Client: My target is a DUF6916 domain-containing protein from Methylobacter tundripaludum, possibly just one domain of it: MEMMAIDDFAPNKDKVYTAPLIDGSALELRLTAVEALPAVEKPGNWPQSLPFRDAPFRLTFVGPAEIRLADGMVSMLDGNGGVLQIGLAAFAQDENGIYYRATFN

The starting minibinder is: SERLRLLYKAIIEAKKVANPEIRAKLEEWAEFIKDSLPEKEEEETLLYYFFAIKNTVMMLADQDPEFKEYLYKNHGEVLRMQ

The predicted pose of the binder on its target:
Amino acid sequence: MEMMAIDDFAPNKDKVYTAPLIDGSALELRLTAVEALPAVEKPGNWPQSLPFRDAPFRLTFVGPAEIRLADGMVSMLDGNGGVLQIGLAAFAQDENGIYYRATFN
Amino acid sequence: SERLRLLYKAIIEAKKVANPEIRAKLEEWAEFIKDSLPEKEEEETLLYYFFAIKNTVMMLADQDPEFKEYLYKNHGEVLRMQ
């Protein structure tokens, strides 16, 4: 598994990502926050097959209020021709739209 | 610790549906969870373990449609925990 890092996203704060939907439409998600999270010490028995992230981080995206993404892995276009797989979960909604969180531990 | 307990149950039940490569990883991760469940760590550390393992399980599920379907159908609530 490839390890994304906070620096892969920090330069893109306030930029818009595009998530293609199954019906052929595209959903615009604006990256509104890139936040470092507290690290933990790697335990000695951490599984070899499980990635460990020594610099965890969290992303917040805002999408339109009219379309709520189901929780789960979302394919997103990063504007540089790359495709990203990001796990999103909706956590809030206001007049600006629906807020989604992706946590990288 | 309740989240980690629920994740353990989800892994133990769903690994049976997974292909052999994914199942081997899930068995390794379940053992780690079991060793962590006596709550010898602080809750923030256990929460880190929960999300790290849950998110990696979700990534693996995209590679195995039968495993993904079973997991979301039977254990979707644990996967949706924030």

Where do they meet?

Consultant: Binder helix 2 lies along the target loop from P43 to L50, which is rich in proline and carries W46. Helix 3 runs from target V40, F52 and P56, past the terminal N105, to G72 and M73 on a strand. Helix 4 reaches target D71. All structures and outcomes here are computed, and none is measured.

Client: What does D35->E do in helix 2?

Consultant: Predicted affinity is essentially unchanged. D35 only grazes target N45, while the longer glutamate hydrogen-bonds to it. That bond may do little more than replace one with water. The starting design remains the current lead.

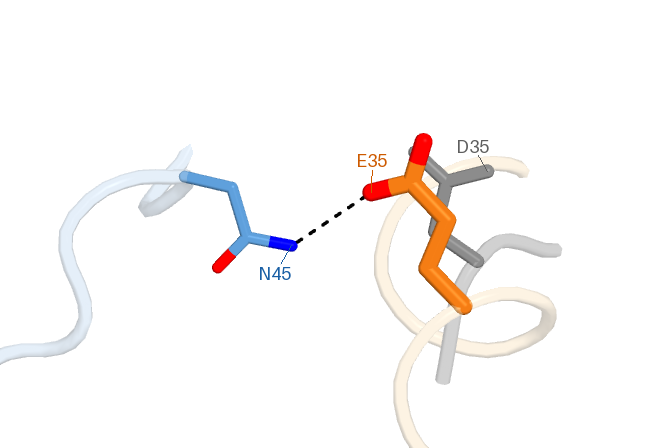
D35->E beside target N45, with the old side chain in gray, the new one in orange and the target in blue. Dashes in these pictures mark polar contacts in a single prediction; some don't hold up in repeat predictions, and the text doesn't count them.

Client: How about F32->N in helix 2 with Y48->R in helix 3?

Consultant: Computed binding stays about level, so neither is kept. F32 lies against target P43, N45, W46 and P47, whereas asparagine touches P47 and hydrogen-bonds to the N45 backbone. Y48 meets target V40, F52, P56 and N105 and bonds to the R53 backbone, but arginine retains only V40. The binder also shifts its pose, which may compensate for the lost aromatic packing.

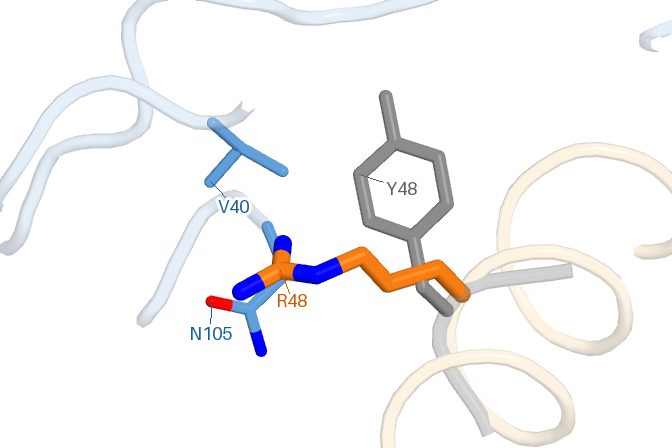
Y48->R near target V40 and N105, with the old binder laid onto the new pose.

Client: And A14->S in helix 1?

Consultant: The modelled interaction hardly changes. Neither alanine nor serine makes lasting contact with the target, so the added hydroxyl has no partner there. The current lead keeps A14.

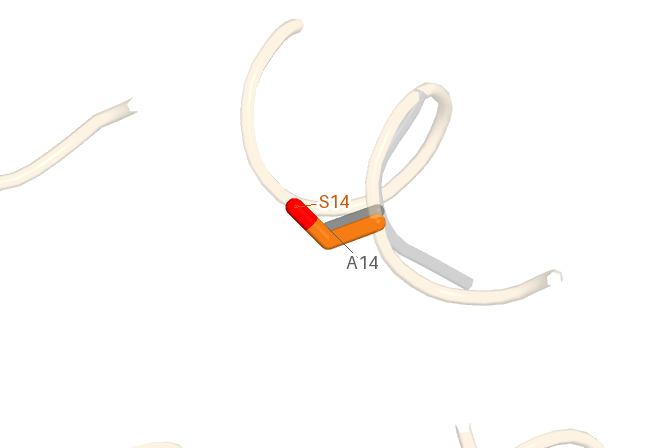
A14->S, with no target residue close enough to be drawn.

Client: What happens with T56->D in helix 3?

Consultant: Predicted affinity holds steady. Threonine rests against target L50, and aspartate touches both L50 and P51. Those nonpolar side chains offer a carboxylate no charge partner, which may offset the wider contact. T56 stays.

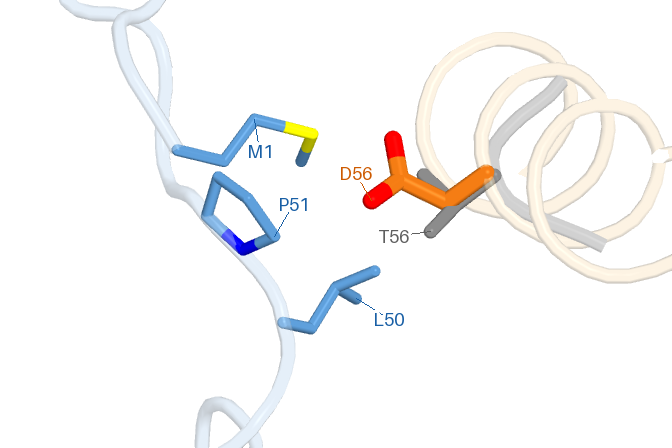
T56->D with target M1, L50 and P51.

Client: What about F32->Y?

Consultant: It is predicted to weaken binding. Tyrosine keeps target N45, W46 and P47 but loses P43. Backbone hydrogen bonds also disappear, from binder E28 to target Q48 and from binder N55 to target T103. The hydroxyl may fit poorly against this loop and nudge the binder, so the current lead retains F32.

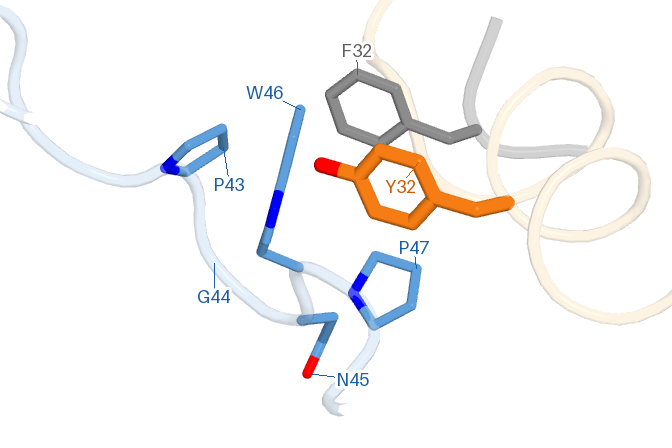
F32->Y beside target P43, G44, N45, W46 and P47.

Client: How does Y48->F fare?

Consultant: Computed binding goes up, and this candidate becomes the current lead. Phenylalanine gives up the hydrogen bond to the target's R53 backbone, keeps V40, F52, P56 and N105, and adds W46. The patch is largely nonpolar, so I infer that stripping water from tyrosine's hydroxyl costs more than its bond repays.

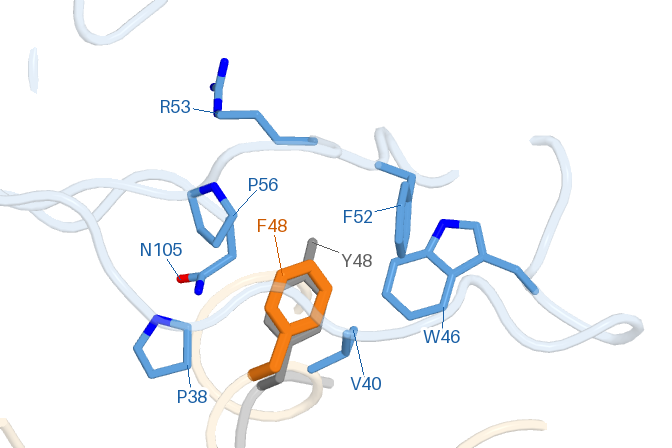
Y48->F among target P38, V40, W46, F52, R53, P56 and N105.

Client: Suppose F32->L, F48->R and D62->S come together?

Consultant: Predicted affinity falls sharply, and all three are dropped. Leucine holds only target P47. Arginine touches target V40 and F52 and bonds to the R53 backbone, but loses W46, P56 and N105. In helix 3, S62 lacks the contact D62 has with target M73. Losing both aromatic rings is a plausible cause, though no replacement is isolated and the earlier candidate lacking both holds level in a shifted pose.

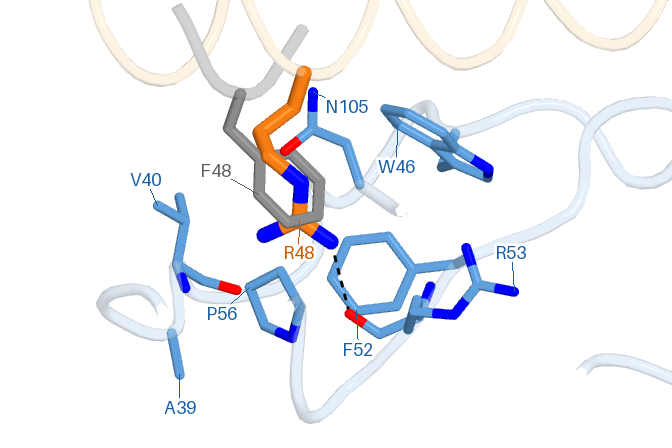
F48->R among target A39, V40, W46, F52, R53, P56 and N105.

Client: What does D62->E do by itself?

Consultant: Computed binding is much the same. Glutamate leans on target M73 just as aspartate does, with the same charge, so the extra length seems to find nothing new. The current lead is unchanged.

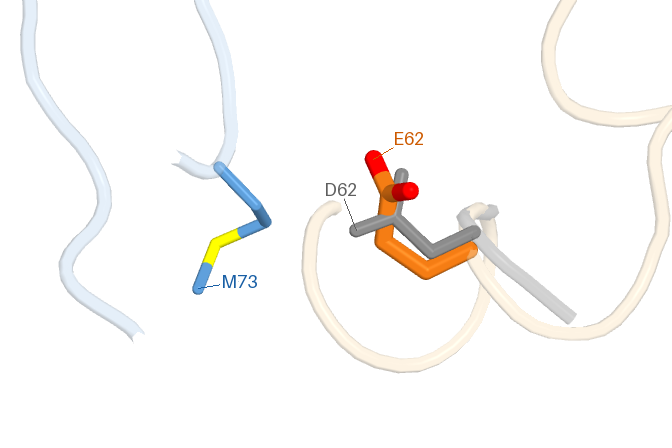
D62->E next to target M73.

Client: And F32->M?

Consultant: The modelled interaction gets weaker, so F32 stays. Methionine reaches target W46 and P47 but lets go of P43 and N45, and binder E28 loses its bond to the target's Q48 backbone. Being hydrophobic is apparently not enough here, as a thin, flexible chain covers less of the loop than a flat ring.

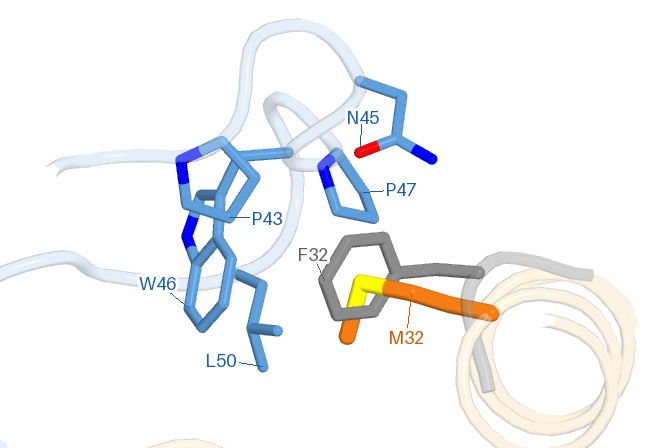
F32->M with target P43, N45, W46, P47 and L50.

Client: What comes of K25->M, D62->A and Y72->H?

Consultant: Together they leave predicted affinity about where it is, and none is carried forward. In helix 2, M25 touches target S49 as lysine does, and A62 still meets target M73. Binder Y72 in helix 4 skims target D71 and G72, while histidine skims only D71. The charges at binder positions 25 and 62 look dispensable, although opposing effects could cancel.

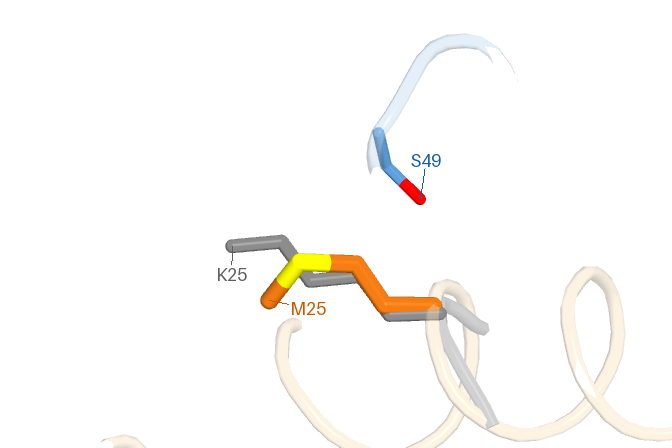
K25->M beside target S49.

Client: How about F48->D, I53->F and T56->D, all in helix 3?

Consultant: That combination is predicted to impair binding severely, and it is discarded. The candidate has no reliable placement on the target, so its new contacts cannot be described. In the current lead, F48 covers the patch around target V40 and F52, while I53 and T56 meet target L50. A charge on that patch and a bulkier ring beside L50 could each do harm. T56->D alone is neutral in the starting design, which casts suspicion on the other two.

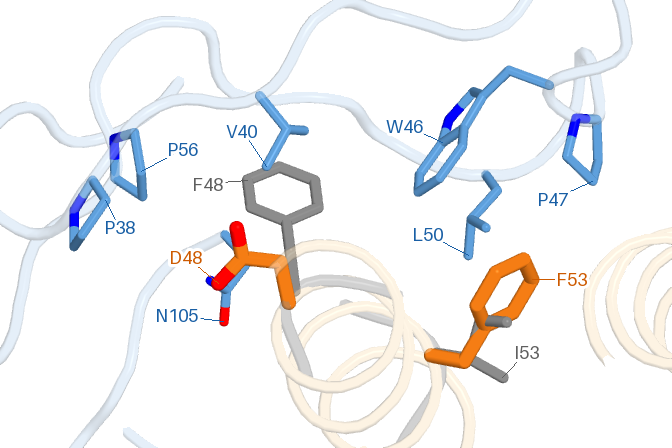
F48->D and I53->F laid onto the earlier design's pose, with target P38, V40, W46, P47, L50, P56 and N105.

Client: What about D62->E with Q82->S at the binder's tail?

Consultant: Predicted affinity rises, and the current lead takes both. E62 keeps the contact with target M73. Q82 lies against target F91 and R101, whereas serine only brushes those residues and A89. Since D62->E alone is neutral, the gain seems to come from Q82->S or the pairing. These lighter contacts do not explain it.

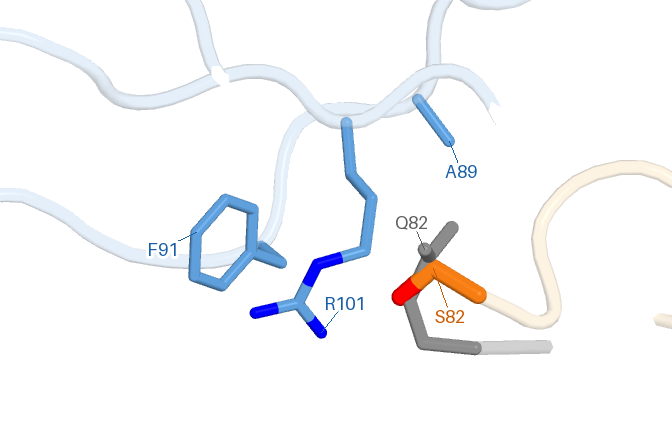
Q82->S near target A89, F91 and R101.

Client: What does W29->Y do in helix 2?

Consultant: It makes no clear difference to computed binding, so it is set aside. Like tryptophan, tyrosine touches target P47, S49 and L50 and hydrogen-bonds to S49, and it adds a bond to the S49 backbone. Meanwhile binder E28 loses its hold on target P47 and the Q48 backbone, which may even out the exchange.

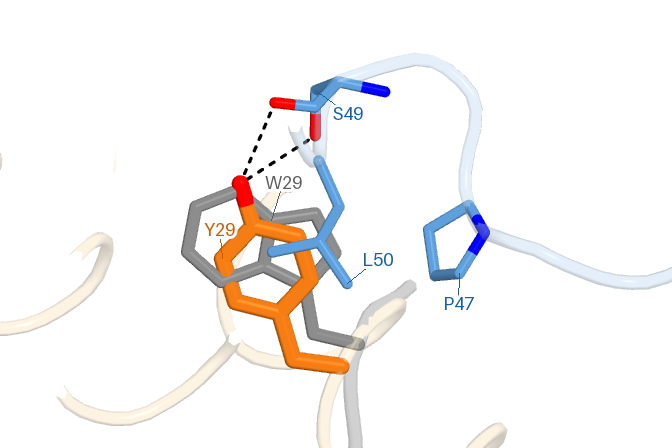
W29->Y against target P47, S49 and L50.

Client: And F48->Y on the current lead?

Consultant: Computed binding goes down, and F48 is retained. Tyrosine keeps target V40, W46, F52, P56 and N105 and restores the bond to the R53 backbone. Because W46 contact survives this time, it is unlikely to explain phenylalanine's advantage. The likelier reason is the cost of placing a hydroxyl in this patch.

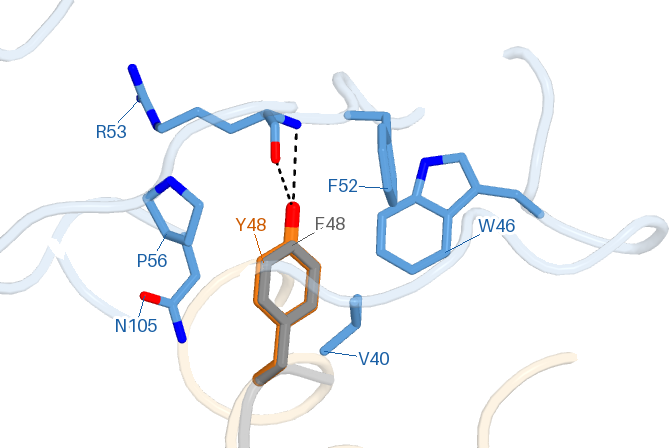
F48->Y among target V40, W46, F52, R53, P56 and N105.

Client: How do W29->Y, T56->Q and L71->F fare together?

Consultant: They are predicted to strengthen binding, and all three enter the current lead. Y29 lies against target P47 and L50 and bonds to S49, including its backbone. Q56 extends threonine's contact with target L50 to P51, without aspartate's charge. Binder position 71 in helix 4 has no persistent target contact as either residue. The gain comes despite binder R80 losing a salt bridge to target D71, and binder E28 again losing target P47 and Q48. W29->Y alone is neutral, so the other replacements probably contribute, but their shares are unknown.

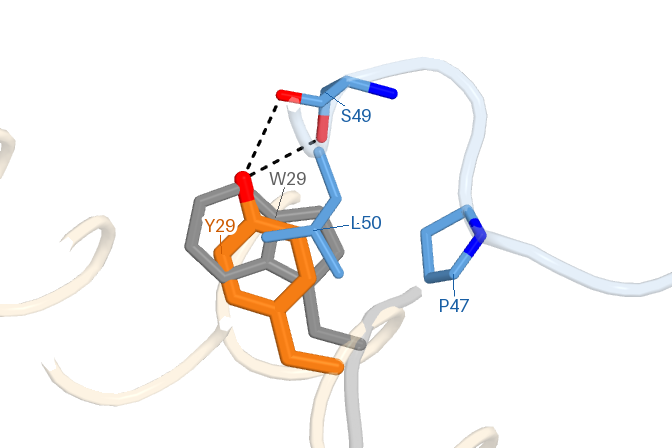
W29->Y with target P47, S49 and L50.

Client: What about F48->H?

Consultant: This replacement is predicted to impair binding and is not kept. Histidine touches target V40 and N105 and hydrogen-bonds to N105, but loses W46, F52 and P56. Its smaller, more polar ring seems to cover too little of the nonpolar patch for that bond to compensate.

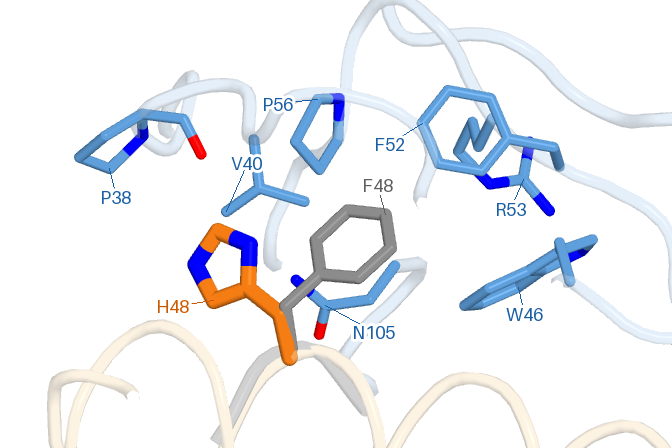
F48->H among target P38, V40, W46, F52, R53, P56 and N105.

Client: What happens with L79->S in helix 4 and S82->G?

Consultant: The modelled interaction gets weaker, so the current lead stands. L79 lightly touches target D71 and A89, and serine keeps only the faint D71 contact. S82, which in this lead rests against target R101, becomes a glycine that merely grazes A89. Lost contact or a floppier tail could be responsible, and the two replacements cannot be separated.

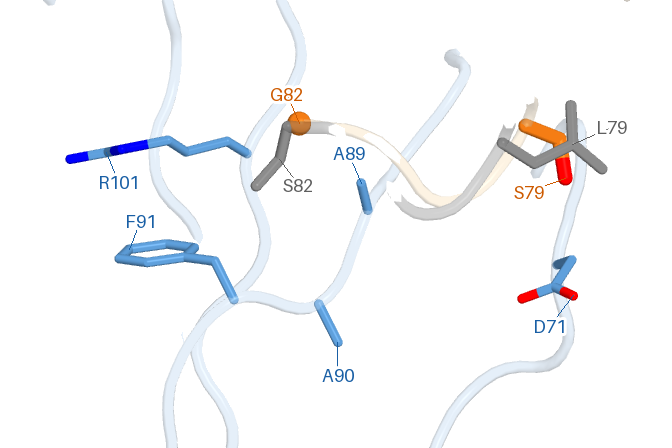
S82->G and L79->S near target D71, A89, A90, F91 and R101.

Client: And D35->E in this background?

Consultant: Predicted affinity again shows no real change, and D35 stays. Glutamate turns a glancing contact with target N45 into a hydrogen bond, with no more apparent benefit than in the starting design.

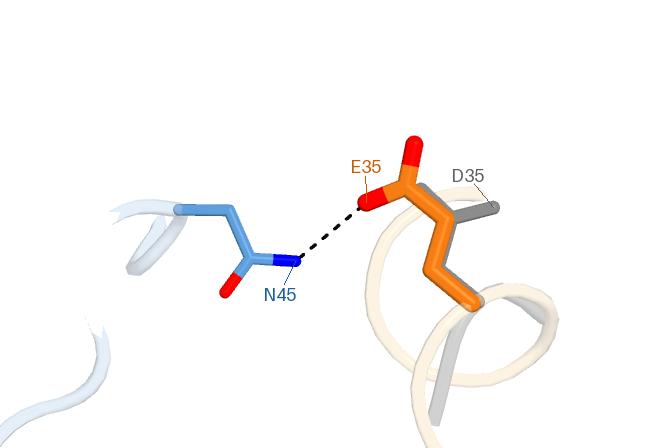
D35->E beside target N45.

Client: Which design is best overall?

Consultant: It is the current lead, carrying W29->Y, Y48->F, T56->Q, D62->E, L71->F and Q82->S. Its modelled pose is confident, and its predicted binding is far stronger than that of the starting design.

Its sequence is: SERLRLLYKAIIEAKKVANPEIRAKLEEYAEFIKDSLPEKEEEETLLFYFFAIKNQVMMLAEQDPEFKEYFYKNHGEVLRMS

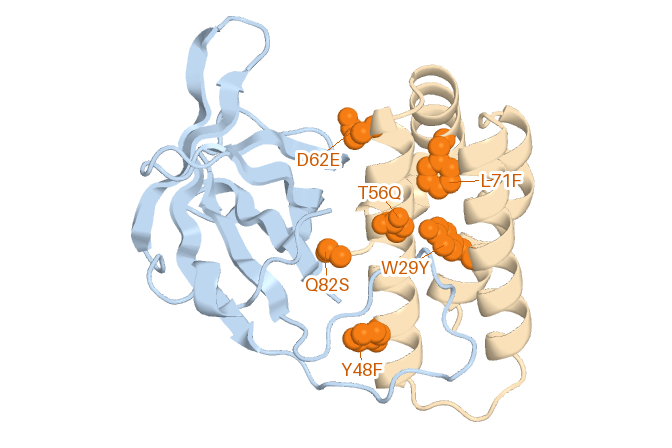
The whole final complex, with the target in pale blue, the binder in pale orange and side chains that differ from the start as orange spheres.

Client: So what does this target want from a binder?

Consultant: The predictions chiefly favor nonpolar aromatic rings at two binder positions. F48 covers target V40, W46, F52, P56 and N105, and F32 spans target P43, N45, W46 and P47. Binder position 29 accepts tryptophan or tyrosine, either of which can cover target P47 and L50 while bonding to S49.

Around these, the best design sets Y49 and A52 against target W46, I53 against target L50, and M58 and M59 against target M73, although none of these is varied alone. Uncharged Q56 beside target L50 and P51, binder F71 and a small S82 near target R101 are favored only as parts of combinations. Binder position 62 appears tolerant.

The predictions argue against tyrosine or histidine at binder position 48, tyrosine or methionine at 32, and trimming L79 and S82 together. Charged residues at 48 look risky, though they appear only alongside other replacements. Above all, avoid giving up close nonpolar coverage for an extra hydrogen bond, since such a bond by itself brings no predicted gain in these candidates.